Edits to a nanobody designed against a CBS-domain protein

The starting design was a 126-residue nanobody, modelled against a putative signal-transduction protein with CBS domains from Terriglobia.

Target sequence: MKCKQAMTPDPVCCIPTDTVSNVAKRMKTEDVGSLPVCESRTSRKLVGIITDRDLAIKVVADSRDPNKVTTGDVMTWNPMTCHPDDDLDIAVHSMQSEQVRRIPIVNDAGVLVGIISQADIALRGSRPERTGEMVEDISRHSHAGVF

Starting design: QVQLQESGGGLVQAGGSLRLSCAASERTSSLFLLGWFRQGPGKEREFAAAIVSIIDYTYYADSVKGRFTISRDNDKNTVYLQMNSLKPDDTAVYYCAATTRKRVKGGLDEEQYSYWGQGTQVTVSS

Structure prediction before any mutation:
Amino acid sequence: MKCKQAMTPDPVCCIPTDTVSNVAKRMKTEDVGSLPVCESRTSRKLVGIITDRDLAIKVVADSRDPNKVTTGDVMTWNPMTCHPDDDLDIAVHSMQSEQVRRIPIVNDAGVLVGIISQADIALRGSRPERTGEMVEDISRHSHAGVF
Amino acid sequence: QVQLQESGGGLVQAGGSLRLSCAASERTSSLFLLGWFRQGPGKEREFAAAIVSIIDYTYYADSVKGRFTISRDNDKNTVYLQMNSLKPDDTAVYYCAATTRKRVKGGLDEEQYSYWGQGTQVTVSS
């Protein structure tokens, strides 16, 4: 399976000048613990990743004003990424080695095209592709009892 | 193996300006984070300014924001600190610092910087 088959395409991103208050609100509305950071919303060239742990440790623990601290102030620059044509196993190993729950997927131009989460991997690993996927009607409500 | 050498320090009156330079042995585009730190008399070394070479994103300590400007010239392998409206409290040894690490978090923590210059003295008289 390739990363492009398992990824969430065109994920929500933020930019380095976004305030961490707005980033936290976006994490809440998207129900995610991290957001990719792009150079601009137009270019979508990936430059970083920001996590809820960054917000807790670099903002809250230091009593900084979340309306004044920006994403670029606390994010990780040059995060680990995968390519859409990489085998999914590469993304799995990268997430394990970097101890991250989400990994951005970028193309050859460095443009953010997707993101893969641990939940995406768990969902794919629990579905028997060969036995049910091609011969079953999608409306059959197959074993979507994902973990 | 990155060598950094500061220059441009000296004595200046309050309200004056100085431009510090830091010559690097490599292109500044290969130094992912470049920064300036300072150590005043009897004080711990503190962050002043930094620049991330990917998109020239800049960081400033609150005490220098609006008065200092960090920049770089990749063709000259040089990082600059333009210091305006200098105050006696700006008196310090100023250090250039850099890292080649691909993954960095902000620009404020000196532990992220692997390479340091020898420092240049800036003295602001009242």

Residues are numbered sequentially along each chain, not by an antibody scheme. All structures and outcomes here are computer predictions, and none was measured.

The binder gripped the target's Met75 to Asn78 loop from two sides. In CDR2, Val52, Ile55, Tyr57 and Tyr59 gathered around the target's Trp77, and the tyrosines also reached a nearby target helix carrying Gly72 and Asp73. In CDR3, Lys102, Val104 and Gly106 hydrogen-bonded to the loop through their backbone. Each trial edited the best design so far, called the template. Edited residues are always the binder's, and the partners they touch are the target's.

Trial 1 put phenylalanine in place of Val52, which lay against Trp77, and leucine in place of Tyr57, which touched Pro16, Gly72 and Trp77 and hydrogen-bonded to Thr70. Predicted affinity fell sharply, and both edits were dropped. No reliable pose emerged. Leucine lacks tyrosine's flat ring and hydroxyl, and phenylalanine may have crowded the tryptophan.

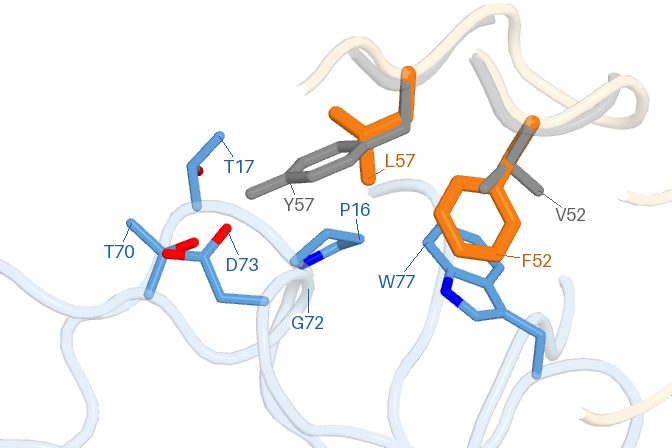
Leucine at 57 and phenylalanine at 52, overlaid on the template's pose near Pro16, Thr70 and Trp77, with old side chains gray, new ones orange and target residues blue. Throughout, dashed lines are the polar contacts of just the one model drawn; the text follows the consensus of the predictions, so the two can differ.

Trial 2 placed arginine at Tyr57 and isoleucine in place of Tyr59, which touched Gly72 and Asp73 and hydrogen-bonded to Trp77 and the Gly72 backbone. The pair was predicted to impair binding severely and was discarded. The binder could not be placed with confidence, plausibly because both rings that covered this patch were gone.

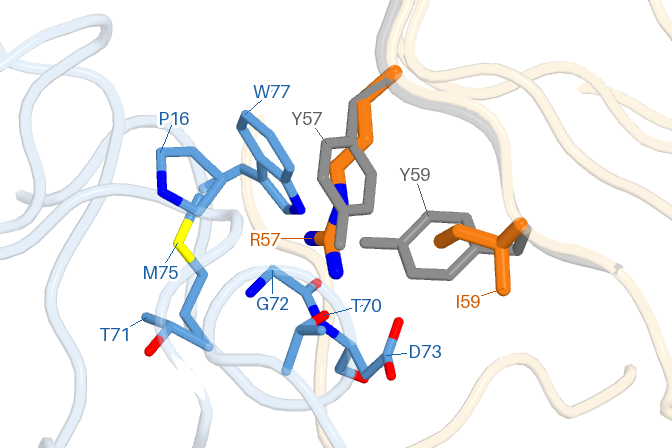
Arginine at 57 and isoleucine at 59, overlaid on the template's pose near Gly72, Asp73 and Trp77.

Trial 3 introduced leucine in place of Gly106, whose backbone bonded to that of Met75, and proline in place of Leu108, which grazed Arg64. Predicted affinity rose greatly, and the variant became the template. Leu106 lost the backbone bond and only brushed Lys58, Gly72, Asp73 and Trp77, while Pro108 made no lasting contact. Elsewhere in the binder, Phe32 of CDR1 settled against Asn78 and Tyr57 bonded to the Asp73 backbone, although Tyr59 let go of Gly72 and Lys102 lost its bond to Asn78. These exchanges do not readily explain so large a gain. Losing a glycine and adding a proline may have stiffened CDR3 in a useful shape.

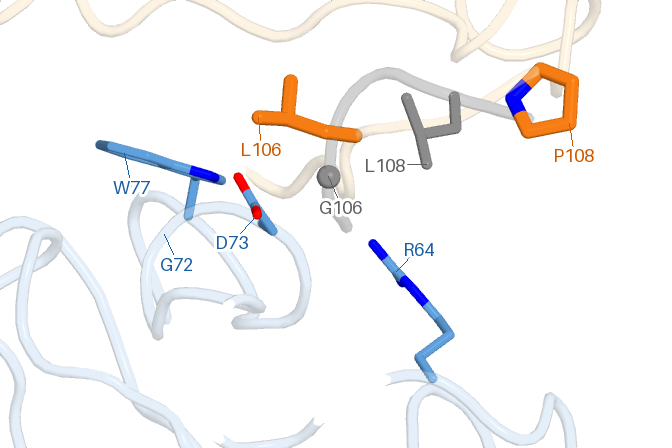
Leucine at 106 and proline at 108, with the target's Arg64, Gly72, Asp73 and Trp77.

Trial 4 used lysine in place of Arg103, which by then rested on Pro79 and formed a salt bridge with Glu98. It also put histidine in place of Lys105, which touched Thr76 and paired with the target's Asp54. The edits were predicted to improve binding, and both were carried forward. Lys103 kept the Glu98 salt bridge and moved against Thr76, while His105 gave up Asp54 but both touched and hydrogen-bonded to Thr76. A closer fit around this threonine may have outweighed the lost charge pair.

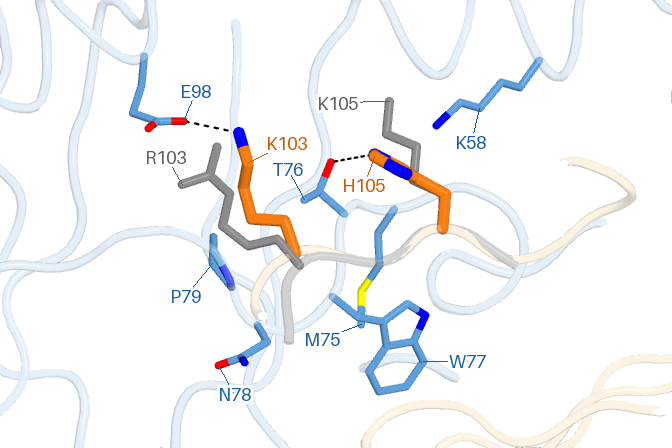
Lysine at 103 and histidine at 105, with the target's Thr76, Pro79 and Glu98.

Trial 5 tested leucine in place of Val52, still against Trp77, and tyrosine in place of His105, the partner of Thr76. A steep fall in predicted affinity left the template unchanged. The pose became uncertain. Both replacements were larger, and either may have overfilled its space.

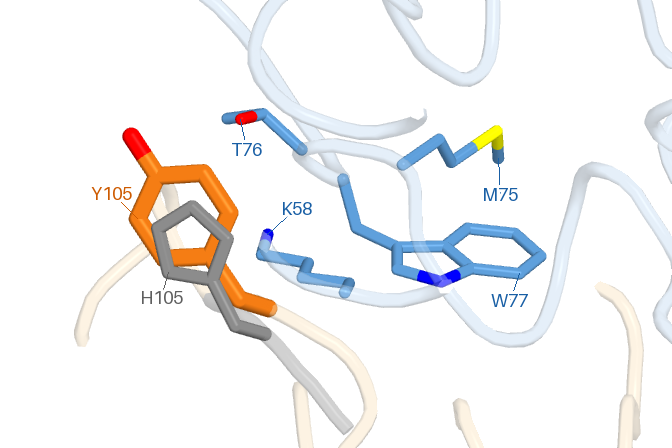
Tyrosine at 105, overlaid on the template's pose near Thr76 and Trp77.

Trial 6 combined leucine in place of Tyr57, now also bonded to Asp73, with histidine in place of Lys103, which touched Thr76 and paired with Glu98. Predicted affinity fell far below the template's, and neither edit was kept. No dependable pose was found. Besides the loss of the tyrosine, a short, mostly neutral histidine would probably not sustain the salt bridge.

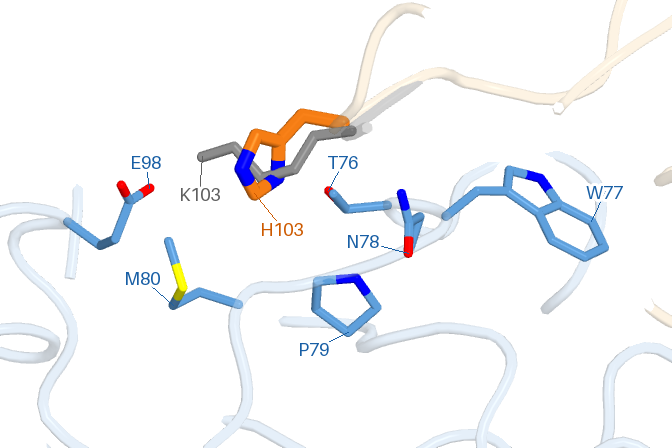
Histidine at 103, with the target's Thr76, Pro79 and Glu98.

Trial 7 set proline in place of His105, bonded to Thr76, and tyrosine in place of Leu106, which lightly touched Gly72, Asp73 and Trp77. This was predicted to impair binding greatly, so the template stood. The interface could not be resolved. Proline cannot supply histidine's hydrogen bond and may have bent the loop, while tyrosine may have been too bulky.

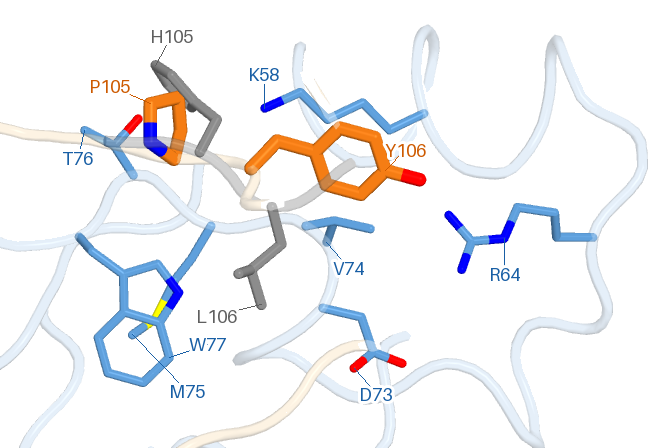
Proline at 105 and tyrosine at 106, overlaid on the template's pose near Asp73, Thr76 and Trp77.

Trial 8 brought glutamate in place of Ile54, which skimmed Val47, and aspartate in place of Glu111, which had no stable partner. Predicted affinity rose, and this variant became the template. Glu54 only brushed Leu46 and Val47, and Asp111 stayed clear of the target, but the binder's Arg101 now lay against Asn78 and hydrogen-bonded to it. The benefit was probably indirect, and the contacts do not show which edit produced it.

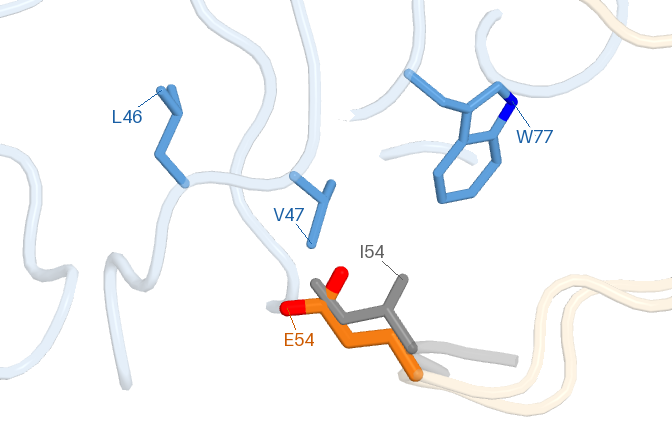
Glutamate at 54, with the target's Leu46, Val47 and Trp77.

Trial 9 put arginine in place of Phe32, which now rested on Trp77 and Asn78, and valine in place of Ile55, which touched Glu39 and Trp77. Predicted affinity fell heavily, and the edits were set aside. There was no trustworthy pose. Trading a ring for a charge and shortening the isoleucine probably stripped nonpolar cover from the tryptophan.

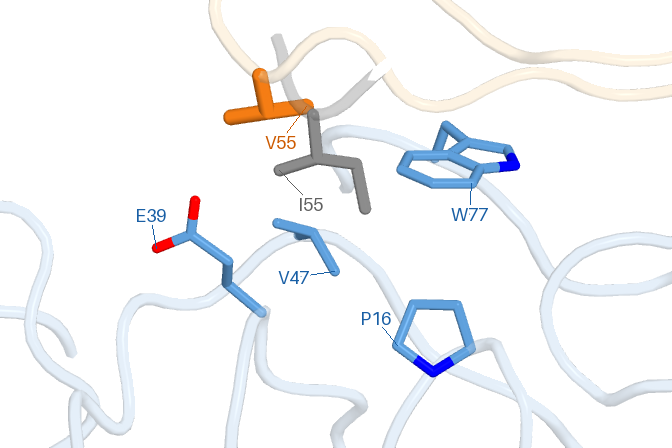
Valine at 55, with the target's Glu39, Val47 and Trp77.

Trial 10 tried serine in place of both Phe32, beside Trp77 and Asn78, and Tyr59, which now touched only Asp73. The pair was predicted to impair binding markedly and was not retained. Ser59 hydrogen-bonded to Asp73 and Leu106 moved against the same residue, but Ser32 lost its hold on the target. The binder's Tyr57 also lost its bond to the Asp73 backbone, and Arg101 left Asn78. The new contacts apparently could not repay the loss of the aromatic surfaces.

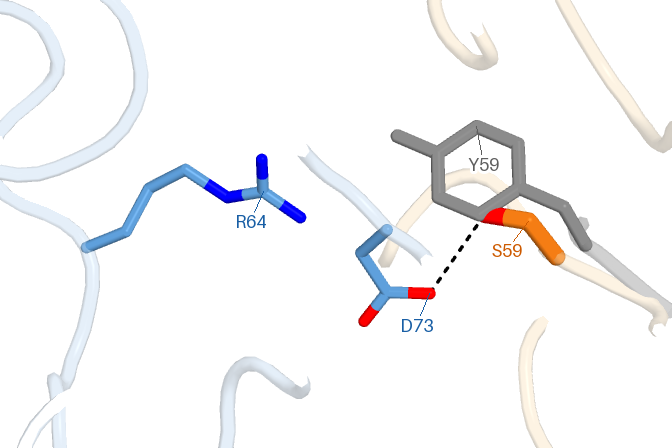
Serine at 59, with the target's Arg64 and Asp73.

Trial 11 paired glutamine in place of Ile55, next to Glu39 and Trp77, with arginine in place of Tyr57, which linked Pro16, Thr70, Gly72, Asp73 and Trp77. The template remained, as predicted affinity fell sharply. The variant had no convincing pose. Flexible polar chains probably fit against the tryptophan less well than the residues they replaced.

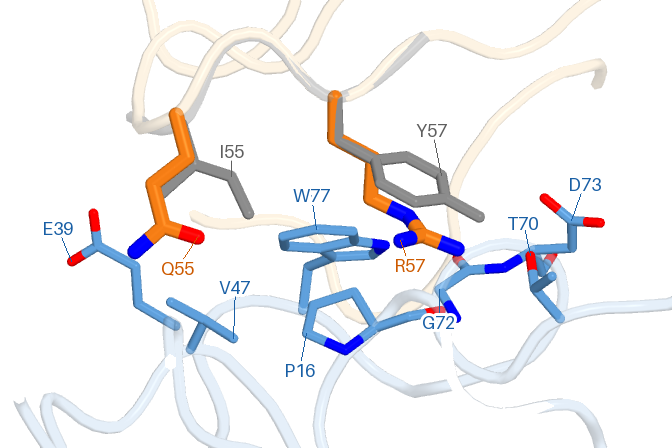
Arginine at 57 and glutamine at 55, overlaid on the template's pose near Glu39, Asp73 and Trp77.

Trial 12 placed tyrosine at Phe32, against Trp77 and Asn78, and leucine in place of Val104, which touched Trp77 and bonded to it backbone to backbone. Though chemically conservative, the edits were predicted to impair binding severely and were dropped. Placement was again uncertain. There may be little spare room here, and leucine favors an extended backbone less than valine does.

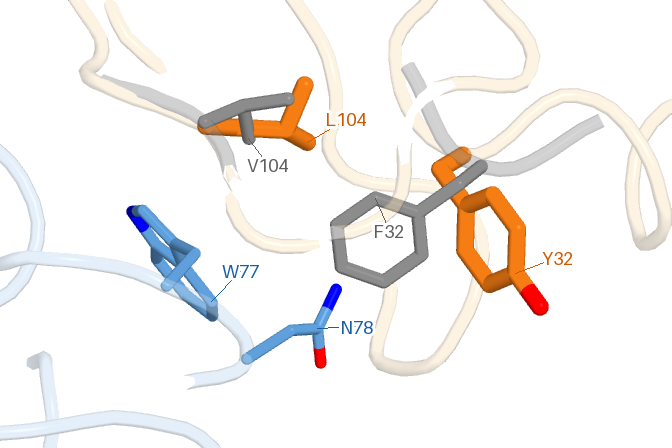
Leucine at 104 and tyrosine at 32, with the target's Trp77 and Asn78.

Trial 13 introduced asparagine in place of Val104 and aspartate in place of His105, the partners of Trp77 and Thr76 respectively. Predicted affinity fell a long way, and the template was kept. No clear pose formed. Asparagine offers the tryptophan little nonpolar surface, and aspartate may have been repelled by the target's Asp54, which lysine had once reached from this position.

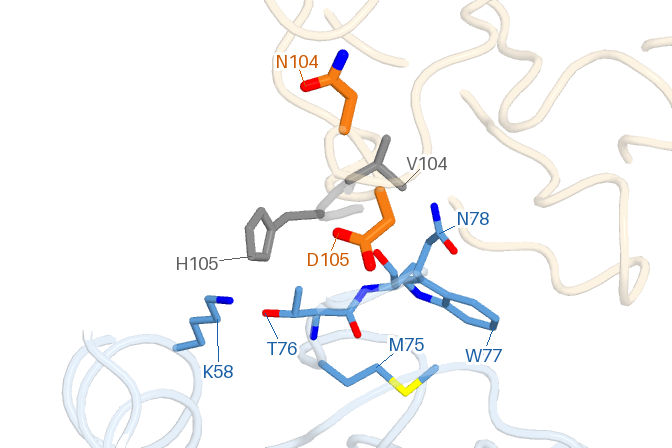
Aspartate at 105 and asparagine at 104, overlaid on the template's pose near Thr76, Trp77 and Asn78.

Trial 14 used isoleucine in place of Phe32, on Trp77 and Asn78, and lysine in place of Tyr57, with its contacts from Pro16 to Trp77. The result was a large fall in predicted affinity, and neither edit survived. The pose was unreliable. As with the earlier replacements at these positions, the particular shape of each ring seemed to matter more than hydrophobicity or charge.

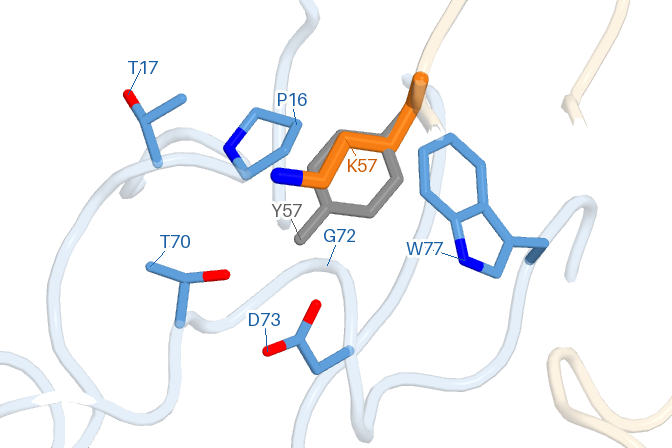
Lysine at 57, overlaid on the template's pose near Pro16, Thr70, Asp73 and Trp77.

Trial 15 put glycine in place of Glu54, which grazed Leu46 and Val47, and serine in place of Lys102, whose backbone had regained its bond to Asn78. The edits were predicted to impair binding greatly and were discarded. Gly54 made no persistent contact, and Ser102 touched Asn78 without the bond. The binder's Lys103 gained backbone bonds to Trp77 and Asn78 and lay against Glu98, while Arg101 left Asn78. This suggests that CDR3 shifted along the target loop, and glycine may also have loosened CDR2.

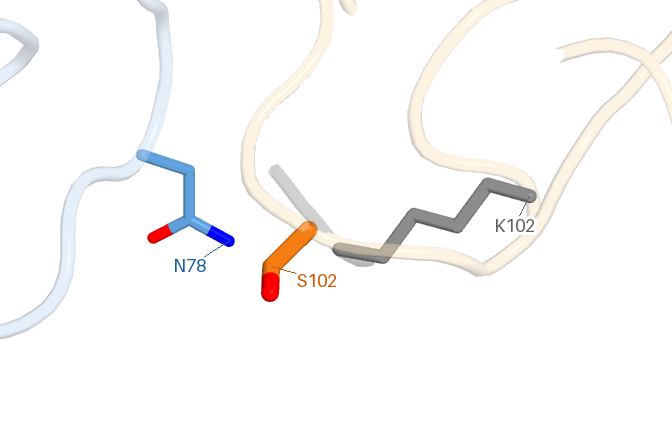
Serine at 102, with the target's Asn78.

The best design was therefore that of trial 8, carrying Glu54, Lys103, His105, Leu106, Pro108 and Asp111. Its interface was modelled with confidence, and its predicted affinity was far above that of the start.

Final design: QVQLQESGGGLVQAGGSLRLSCAASERTSSLFLLGWFRQGPGKEREFAAAIVSEIDYTYYADSVKGRFTISRDNDKNTVYLQMNSLKPDDTAVYYCAATTRKKVHLGPDEDQYSYWGQGTQVTVSS

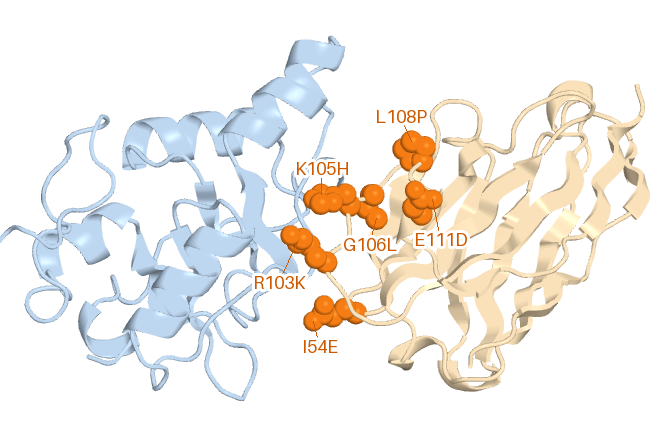
The whole final complex, with the target pale blue, the binder pale orange and the side chains that differ from the start as orange spheres.

Because edits came in pairs, the lessons for single positions remain inferences. The predictions favor a binder that encloses the target's Trp77 with closely fitted nonpolar side chains: phenylalanine at 32, valine at 52 and 104, isoleucine at 55 and leucine at 106. They favor tyrosine at 57, which both fits against Trp77 and bonds to the target's Thr70 and Asp73, and a second tyrosine at 59. Along the target loop, they favor backbone bonds from binder positions 102 and 104, Arg101 on Asn78, His105 on Thr76 and a positive Lys103 facing Glu98. Gains came from editing CDR3 and the rim of the site. The changes to avoid are removing the aromatic rings and altering the size or polarity of the side chains fitted around Trp77, since every variant that did so had much lower predicted affinity.